# Reading a nanobody interface on dynein light chain

The surface this nanobody covers on dynein light chain from Eucestoda is mostly helical, with a strand and a loop at its edge. It mixes hydrophobic side chains with acidic and basic ones. All structures and binding outcomes here are computed predictions, not laboratory measurements.

Target sequence: MALATQSCNCIQQDEDPCANKPRFIRHDLNEKLESFFLEMVYRACNIYDDPVELCTALKQCLDKKFGPMWHVIVGQTFGGHFEHDPKSFAYIQFKGLSFLMFKFG

Starting nanobody: EVQLVESGGGLVQAGGSLRLSCAASGFTVGDYFMGWYRQAPGKQRVVVASIFGPFFPEYPDSVKGRFTISRDNAKNTVYLQMNSLKPEDTAVYYCAKRDLEEVSFKYHWGQGTQVTVSS

Predicted structure:
């Protein structure tokens, strides 16, 4: 299964007129990682529409980058309560979906 | 301070190859969307390759199959291998770091390296 994405060919200086962008609802990440998480969700959503495939792709990216034991939940509406390692929690919204990602274990 | 320094440009005959390098400092290339762009005289700057995370690199149809972007995290460097070069590939090539902020992409550009392809 390829993780290739369809690129936007627009040139931007300060704005992207080509698409909506993901946004944090809440996180405790190191600030220098904010762009990585937003880019990751942005690109995953350009490849996949299905929440299960999104979870798989995002978990693979996170585990490879930051080590194992990441957990990913993707959906429109859900509640949750959980423990997580410090600086390893992100809750992002994009394209009508919520993305809950955290490391624990 | 973010710095991007391109090198490897030059004059090459059609059908030839060049490898461009983009040495980065002030950030880790593996943490960001990185791209190669080109600007021909009188034209807009356009993307020719991009790389991020475990996702396959992306290319426009005009260069797909001929150009390959890659990344060496240990050297903090991004490369563009350009094969089967054509005169229409003549341009200044720029390396860029992209930040995705909630309301905008923000780009940091190198100074560019000239590639000239003669027939």
């Amino acid at each position: 299964m390829a993780l290739a994405t369809q690129s936007c060919n627009c040139i931007q200086q300060d704005e992207d007129p080509c698409a909506n962008k993901p946004r944090f609802i809440r996180h405790d990440l190191n600030e220098k990682l904010e762009s990585f998480f937003l880019e990751m969700v942005y690109r995953a959503c350009n490849i996949y529409d299905d929440p299960v495939e999104l979870c798989t792709a995002l978990k693979q990216c996170l585990d490879k980058k930051f080590g194992p034991m990441w957990h990913v939940i993707v959906g429109q509406t859900f509640g949750g309560h959980f423990e997580h390692d410090p600086k390893s929690f992100a809750y992002i919204q994009f394209k009508g979906l919520s993305f809950l990602m955290f490391k624990f274990g | 301070e973010v710095q991007l320094v391109e090198s490897g440009g030059g004059l090459v005959q059609a059908g030839g190859s060049l490898r461009l390098s983009c040495a980065a400092s002030g950030f880790t290339v593996g943490d960001y969307f990185m791209g190669w762009y080109r600007q021909a005289p009188g034209k807009q700057r356009v993307v020719v390759a991009s790389i991020f995370g475990p996702f396959f690199p992306e290319y426009p149809d005009s260069v797909k199959g001929r150009f390959t972007i890659s990344r060496d995290n240990a050297k903090n460097t991004v490369y563009l291998q350009m094969n089967s070069l054509k005169p229409e590939d003549t341009a200044v090539y720029y390396c860029a770091k992209r930040d995705l902020e909630e309301v905008s992409f923000k780009y940091h550009w190198g100074q560019g390296t000239q590639v000239t392809v003669s027939s």

Numbering runs sequentially along each chain, without an antibody scheme. Of the nanobody's binding loops, CDR1 lies by target S35 and K65, CDR2 covers target F36, M40 and R43, and CDR3 reaches target K21, L38 and Y42. Each candidate is made from, and compared with, the current lead, initially the starting nanobody.

## F33→Y and E58→K

How do F33→Y and E58→K alter recognition of the target?

Prediction: Recognition is essentially unchanged.

In CDR1, Y33 keeps the packing against target E39 and adds a hydrogen bond to target D14. In CDR2, reversing the charge at 58 trades a salt bridge with target R43 for one with E15. Neither change is kept.

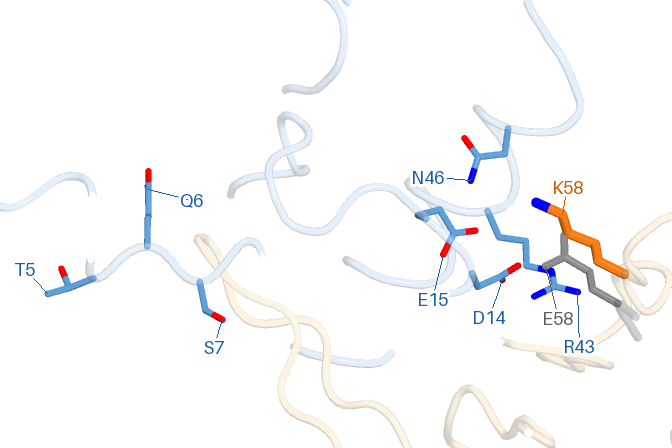
E58→K near target E15 and R43, with the old side chain gray, the new one orange and target residues blue. The close-ups each come from a single predicted structure, whose polar contacts are dashed; the text follows the consensus of the predictions, so the two can differ.

## L100→D and Y107→T

Do L100→D and Y107→T compromise recognition?

Prediction: Yes, severely.

In CDR3, L100 rests against target K21, P22, L38, E39 and Y42, whereas Y107 only grazes the target. The candidate cannot be placed reliably. Aspartate beside target L38 and E39 seems a poor match, but either change could be responsible.

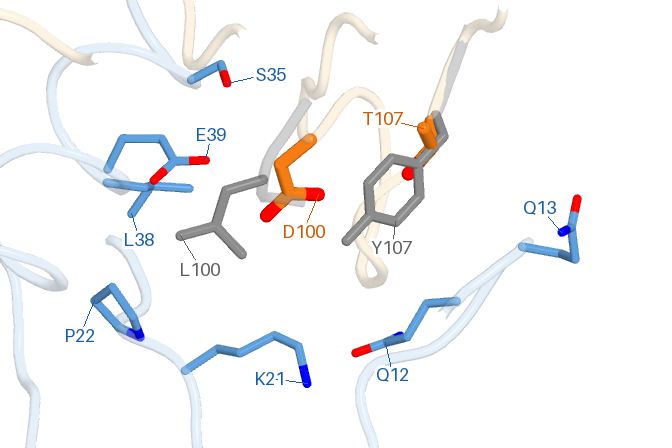
L100→D and Y107→T laid onto the earlier pose, with target Q12, Q13, L38 and E39.

## V103→S

If V103→S were made, would binding suffer?

Prediction: No, binding would improve.

This CDR3 valine only brushes target K21, and serine lies just as lightly against target K21, P22 and R23. Elsewhere, binder P54 gains packing against target K64. The local contacts do not explain the gain. This candidate becomes the current lead.

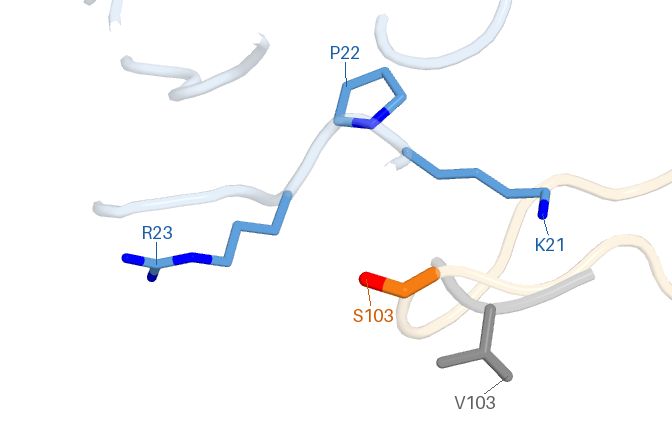
V103→S beside target K21, P22 and R23.

## F55→E

Does F55→E impair binding?

Prediction: Yes, binding is greatly impaired.

The CDR2 phenylalanine covers target M40, R43 and I47, while glutamate merely skims target Q60. The nanobody shifts, its P54 leaves target C61, and its R98 approaches the likewise positive target R43. Lost packing without a compensating salt bridge may explain the cost here.

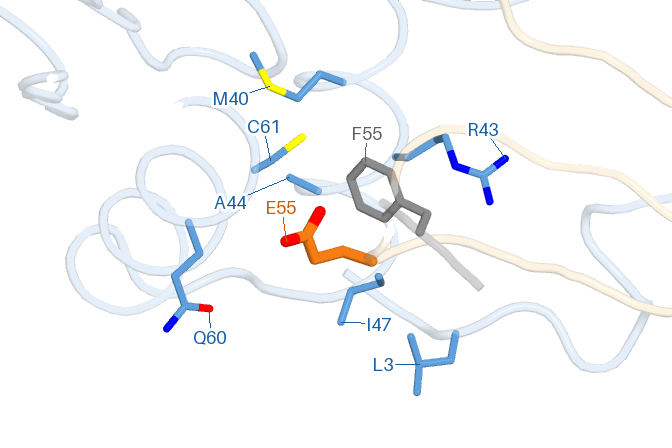
F55→E with target M40, R43, I47 and Q60.

## F52→Y, P57→N and Y107→D

What's the verdict on F52→Y, P57→N and Y107→D?

Prediction: Unfavourable, with much weaker binding.

In CDR2, F52 sits against target F36, E39 and M40, where an added hydroxyl might fit poorly. Binder P57 and Y107 have no consistent target partner. No dependable pose emerges, and this candidate cannot separate the three effects.

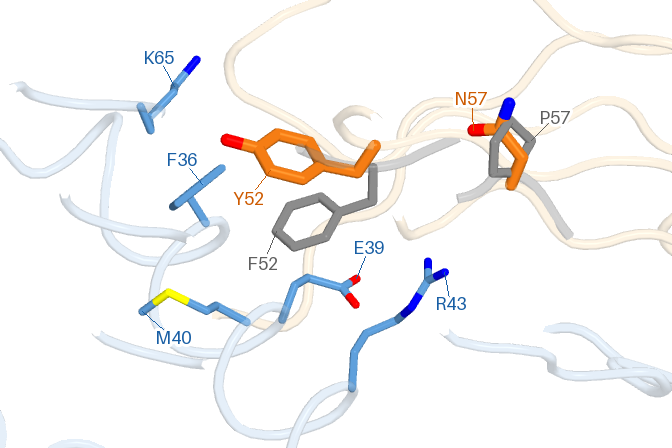
F52→Y and P57→N laid onto the earlier pose, with target F36, E39 and M40.

## L100→I

How does L100→I alter recognition?

Prediction: Recognition stays about the same.

Isoleucine keeps the packing against target K21, L38, E39 and Y42, but loses target P22 and a backbone hydrogen bond to S35. In the shifted pose, binder D99 bonds to that serine instead. A similarly sized hydrophobic residue apparently suffices, though L100 stays.

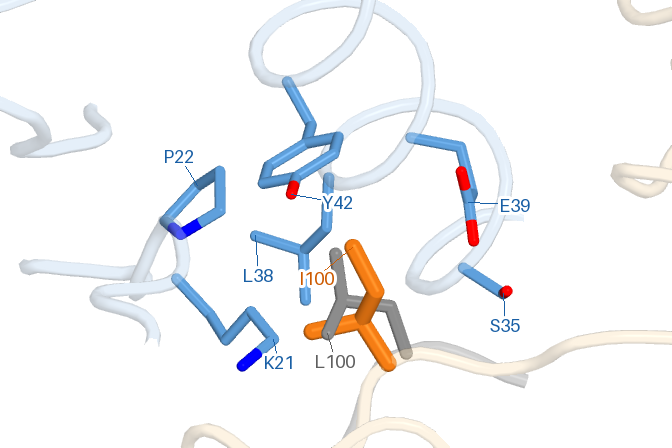
L100→I among target K21, L38, E39 and Y42.

## Y32→S

Does Y32→S compromise recognition?

Prediction: Yes, recognition is compromised.

Y32 leans on target S35 and hydrogen-bonds to the backbone of target K32. Serine holds neither contact, and binder G30 and P54 lose their links to target K65 and K64, respectively. The large ring may help seat CDR1.

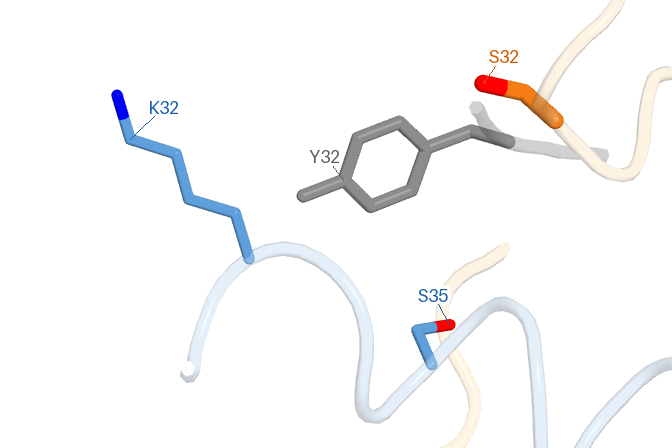
Y32→S beside target K32 and S35.

## Y107→D

If Y107→D were made alone, would binding suffer?

Prediction: Yes, binding would suffer badly.

Y107 has no lasting target contact, yet with aspartate the complex cannot be modelled confidently. Contacts do not explain this; perhaps tyrosine supports the shape of CDR3. This change alone could account for the earlier triple candidate's result.

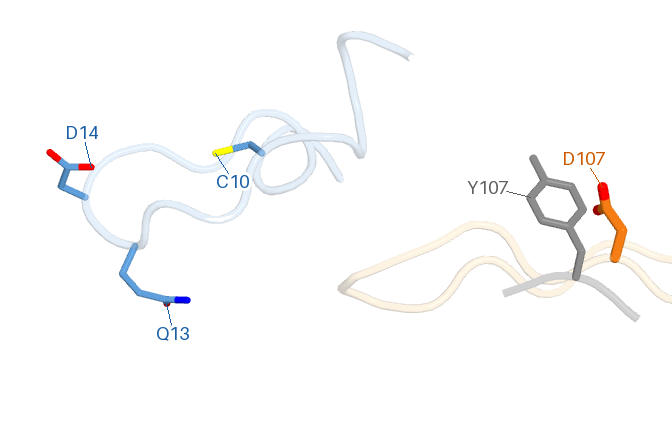
Y107→D with target C10, Q13 and D14.

## G53→K

Does G53→K impair binding?

Prediction: Yes, by a large margin.

G53 lightly touches target F36, and the lysine candidate has no reliable pose. There may be no room for a long side chain, or CDR2 may need glycine's backbone flexibility.

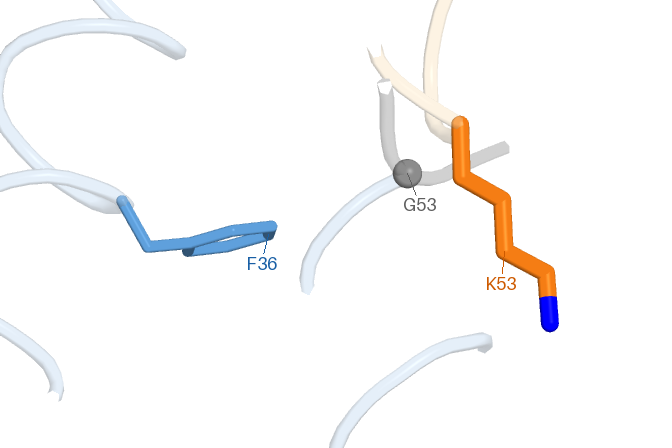
G53→K beside target F36.

## F33→L, E101→T and E102→N

What's the verdict on F33→L, E101→T and E102→N?

Prediction: Favourable, as binding improves.

L33 preserves the packing against target E39. Neither CDR3 glutamate holds a steady contact in the current lead, whereas T101 grazes target L38, and N102 lies against target R23 and hydrogen-bonds to the backbone of F24. The pose shifts, bringing binder F105 onto target D16.

Asparagine's amide suits an exposed strand backbone, but the credit belongs to the group. All three changes carry forward.

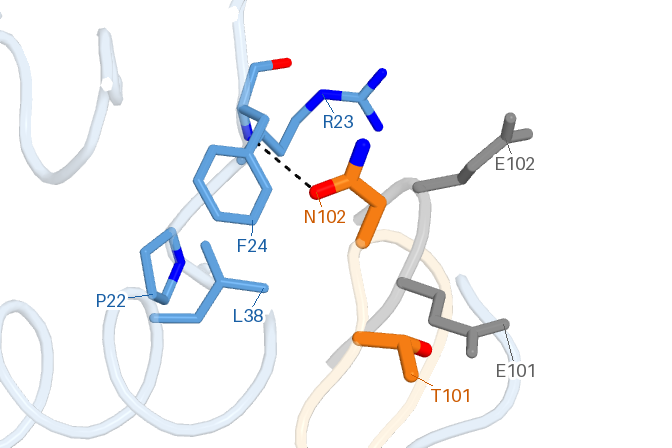
E102→N and E101→T with target R23, F24 and L38.

## F55→E alongside L33, T101 and N102

How does F55→E alter recognition in this background?

Prediction: Recognition improves.

Position 55 exchanges packing against target M40, R43, A44 and I47 for a salt bridge with R43. As the nanobody moves, its N102 gains a backbone hydrogen bond to target K21, although its F56, E58 and F105 give up contacts.

The change that was so damaging earlier now joins the current lead. Plausibly, the intervening changes let glutamate reach a positive partner.

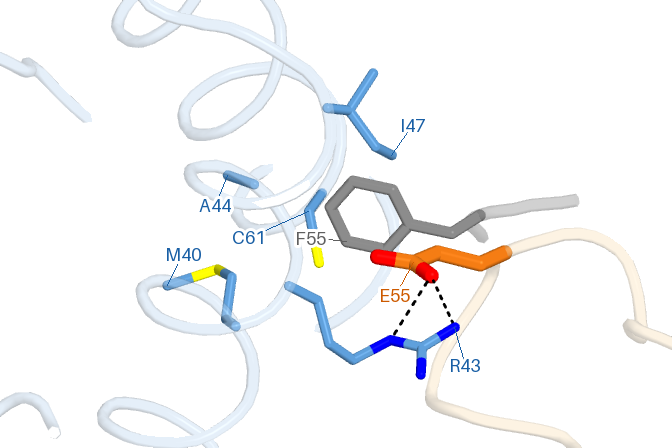
F55→E with target M40, R43, A44 and I47.

## L100→Y

Does L100→Y compromise recognition?

Prediction: Yes, recognition worsens.

Tyrosine retains target S35 and L38 and reaches K21 and P22, but leaves E39. The pose shifts, and binder N102 loses its hydrogen bonds to target K21 and F24. The bulkier ring seems to displace the neighbouring part of CDR3.

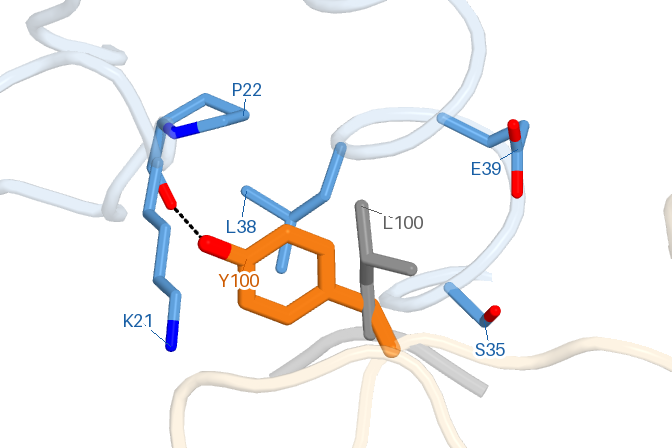
L100→Y among target K21, P22, L38 and E39.

## G30→D and F56→P

If G30→D and F56→P were made, would binding suffer?

Prediction: No, binding would actually improve.

In CDR1, D30 keeps glycine's backbone hydrogen bond to target K65 and adds a salt bridge to it. Position 56 has no steady contact before or after, though proline may stiffen CDR2, where P54 now also meets target F36 and K65. Either change could help, and both carry forward.

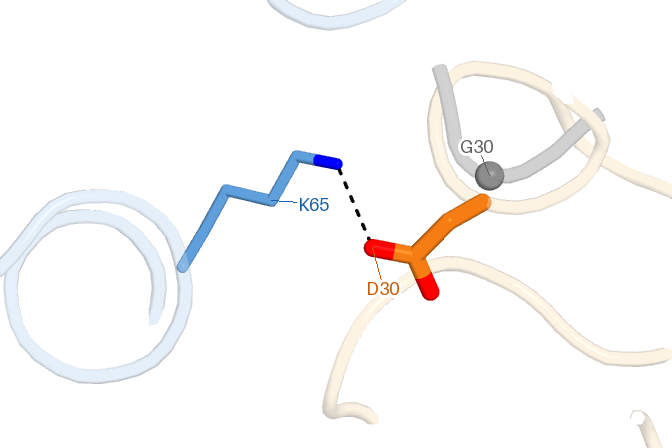
G30→D beside target K65.

## L33→G and L100→I

Do L33→G and L100→I impair binding?

Prediction: No, binding is left about intact.

I100 reproduces leucine's contacts, while G33 loses most of the packing against target E39. Binder E55 and E58 lose their salt bridges to target R43, but binder S50 hydrogen-bonds to it and E55 settles against target C61. These exchanges may cancel out. The current lead stays.

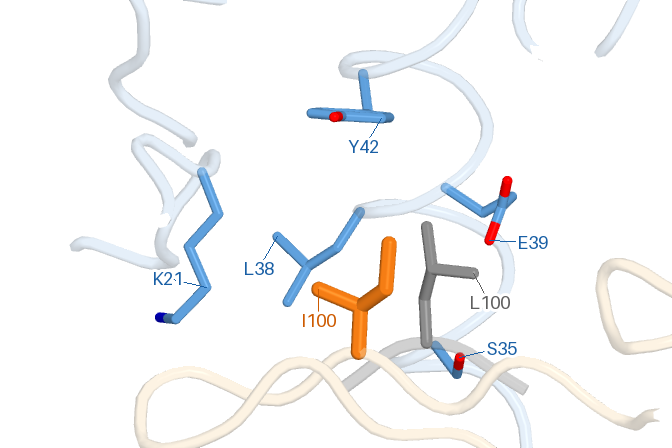
L100→I with target S35, L38 and E39.

## E55→Y

What's the verdict on E55→Y?

Prediction: Unfavourable, with weaker binding.

Tyrosine lies against target R43 and I47 and hydrogen-bonds to the backbone of M40, but forfeits the salt bridge. Binder P54 slips off target F36 and K65 as the pose moves. In this background, charge pairing appears more valuable than a ring.

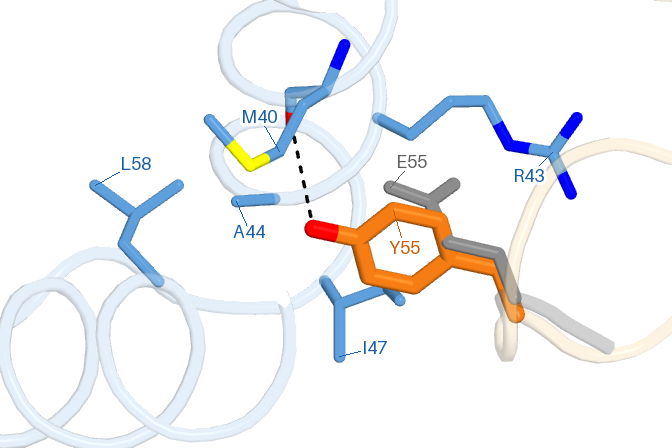
E55→Y near target M40, R43 and I47, with the old binder laid onto the new pose.

## Y32→D, E58→D and L100→K

How do Y32→D, E58→D and L100→K alter recognition?

Prediction: Recognition worsens sharply.

D32 scarcely reaches target S35, where tyrosine packs. The shorter D58 trades its salt bridge with target R43 for a hydrogen bond to T5. K100 keeps leucine's contacts and adds target Y42, while a shift draws binder P54 off target F36 and K65. No single change can be blamed.

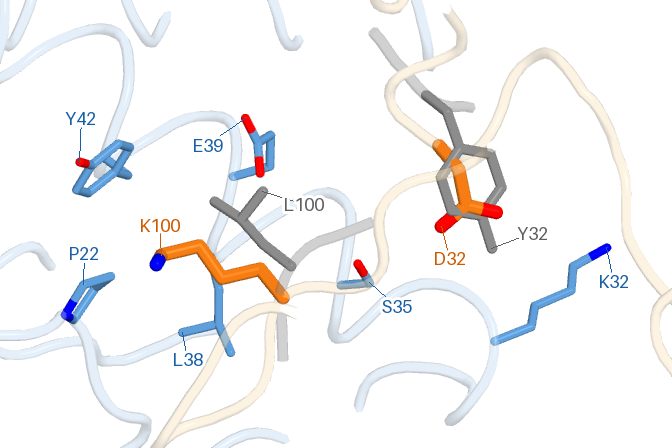
L100→K and Y32→D with target S35, L38, E39 and Y42.

## Y32→R

Does Y32→R compromise recognition?

Prediction: Yes, it does.

Arginine maintains the packing against target S35 and adds a hydrogen bond to the backbone of K32. Binder Y37 and L100 also gain contacts, but P54 and N102 lose packing against target F36 and F24, respectively. Those losses, or a positive charge near target K32, may outweigh the gains.

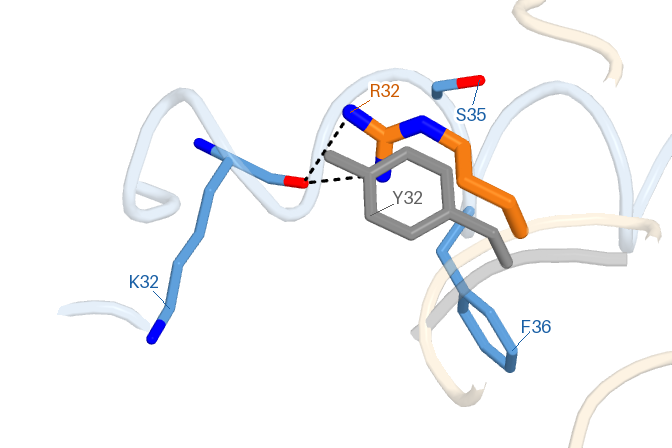
Y32→R beside target K32, S35 and F36.

## L33→Y and P54→F

If L33→Y and P54→F were made, would binding suffer?

Prediction: Yes, binding would suffer.

Y33 touches target R43 as well as E39. F54 keeps target K64 and K65 but loses F36 and C61, and the altered pose takes binder N102 off target R23 and F24. Compact proline may fit better, although either new ring could drive the movement.

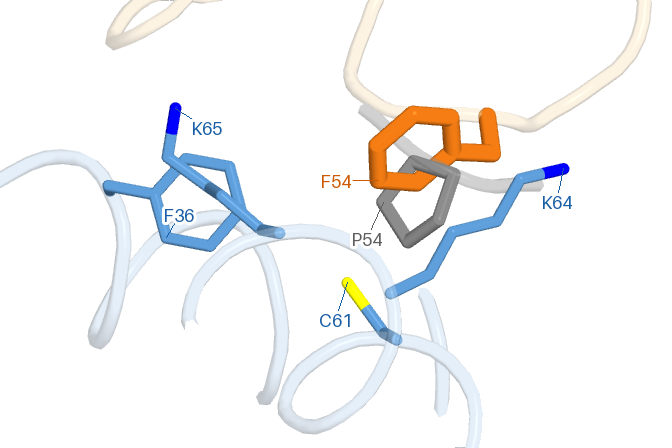
P54→F among target F36, C61, K64 and K65.

## N102→S

Does N102→S impair binding?

Prediction: No, binding holds roughly steady.

Serine keeps the backbone hydrogen bond to target K21 but releases R23 and F24. Binder D99 gains a hydrogen bond to target S35, and L100 reaches target Y42, possibly compensating. Asparagine therefore seems replaceable, though it remains in the current lead.

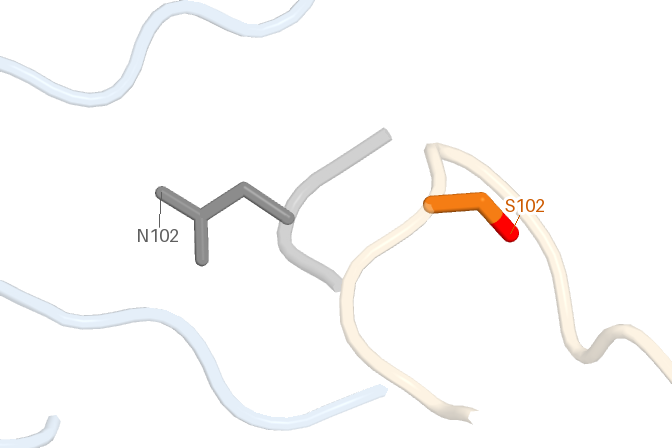
N102→S, with the old binder laid onto the new pose.

## What this target wants from a binder

The best candidate is the one formed by adding G30→D and F56→P. It also carries F33→L, F55→E, E101→T, E102→N and V103→S. Its interface is confidently modelled, and it is predicted to bind far better than the start.

Its sequence: EVQLVESGGGLVQAGGSLRLSCAASGFTVDDYLMGWYRQAPGKQRVVVASIFGPEPPEYPDSVKGRFTISRDNAKNTVYLQMNSLKPEDTAVYYCAKRDLTNSSFKYHWGQGTQVTVSS

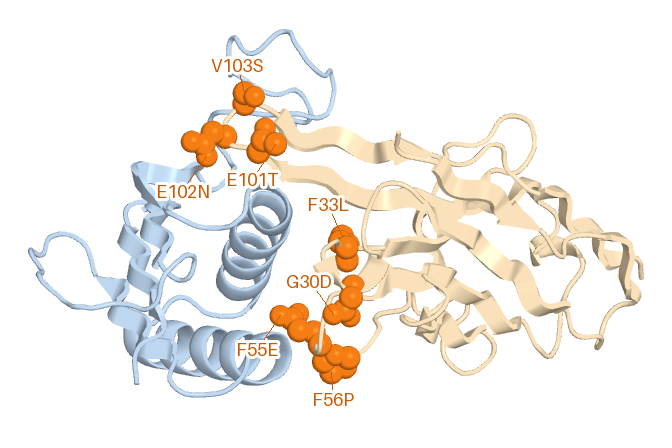
The whole final complex, with the target pale blue, the binder pale orange and side chains that differ from the start as orange spheres.

The predictions favour hydrophobic packing bordered by complementary charges. Binder F52 and P54 cover the patch around target F36, Y32 rests on target S35, and F105 meets target K21 and Y42. Leucine or isoleucine at 100 suits target L38 and E39, while asparagine or serine serves at 102.

Around these, binder D30 and D31 pair with target K65, E55 and E58 with target R43, and R98 with target E39. Glutamate at 55 is conditional: it beats phenylalanine only after the changes at 33, 101 and 102.

The predictions argue against serine or arginine at binder position 32, lysine at 53, tyrosine at 100 and aspartate at 107. They favour keeping G53 and Y107, even though both make little contact with the target.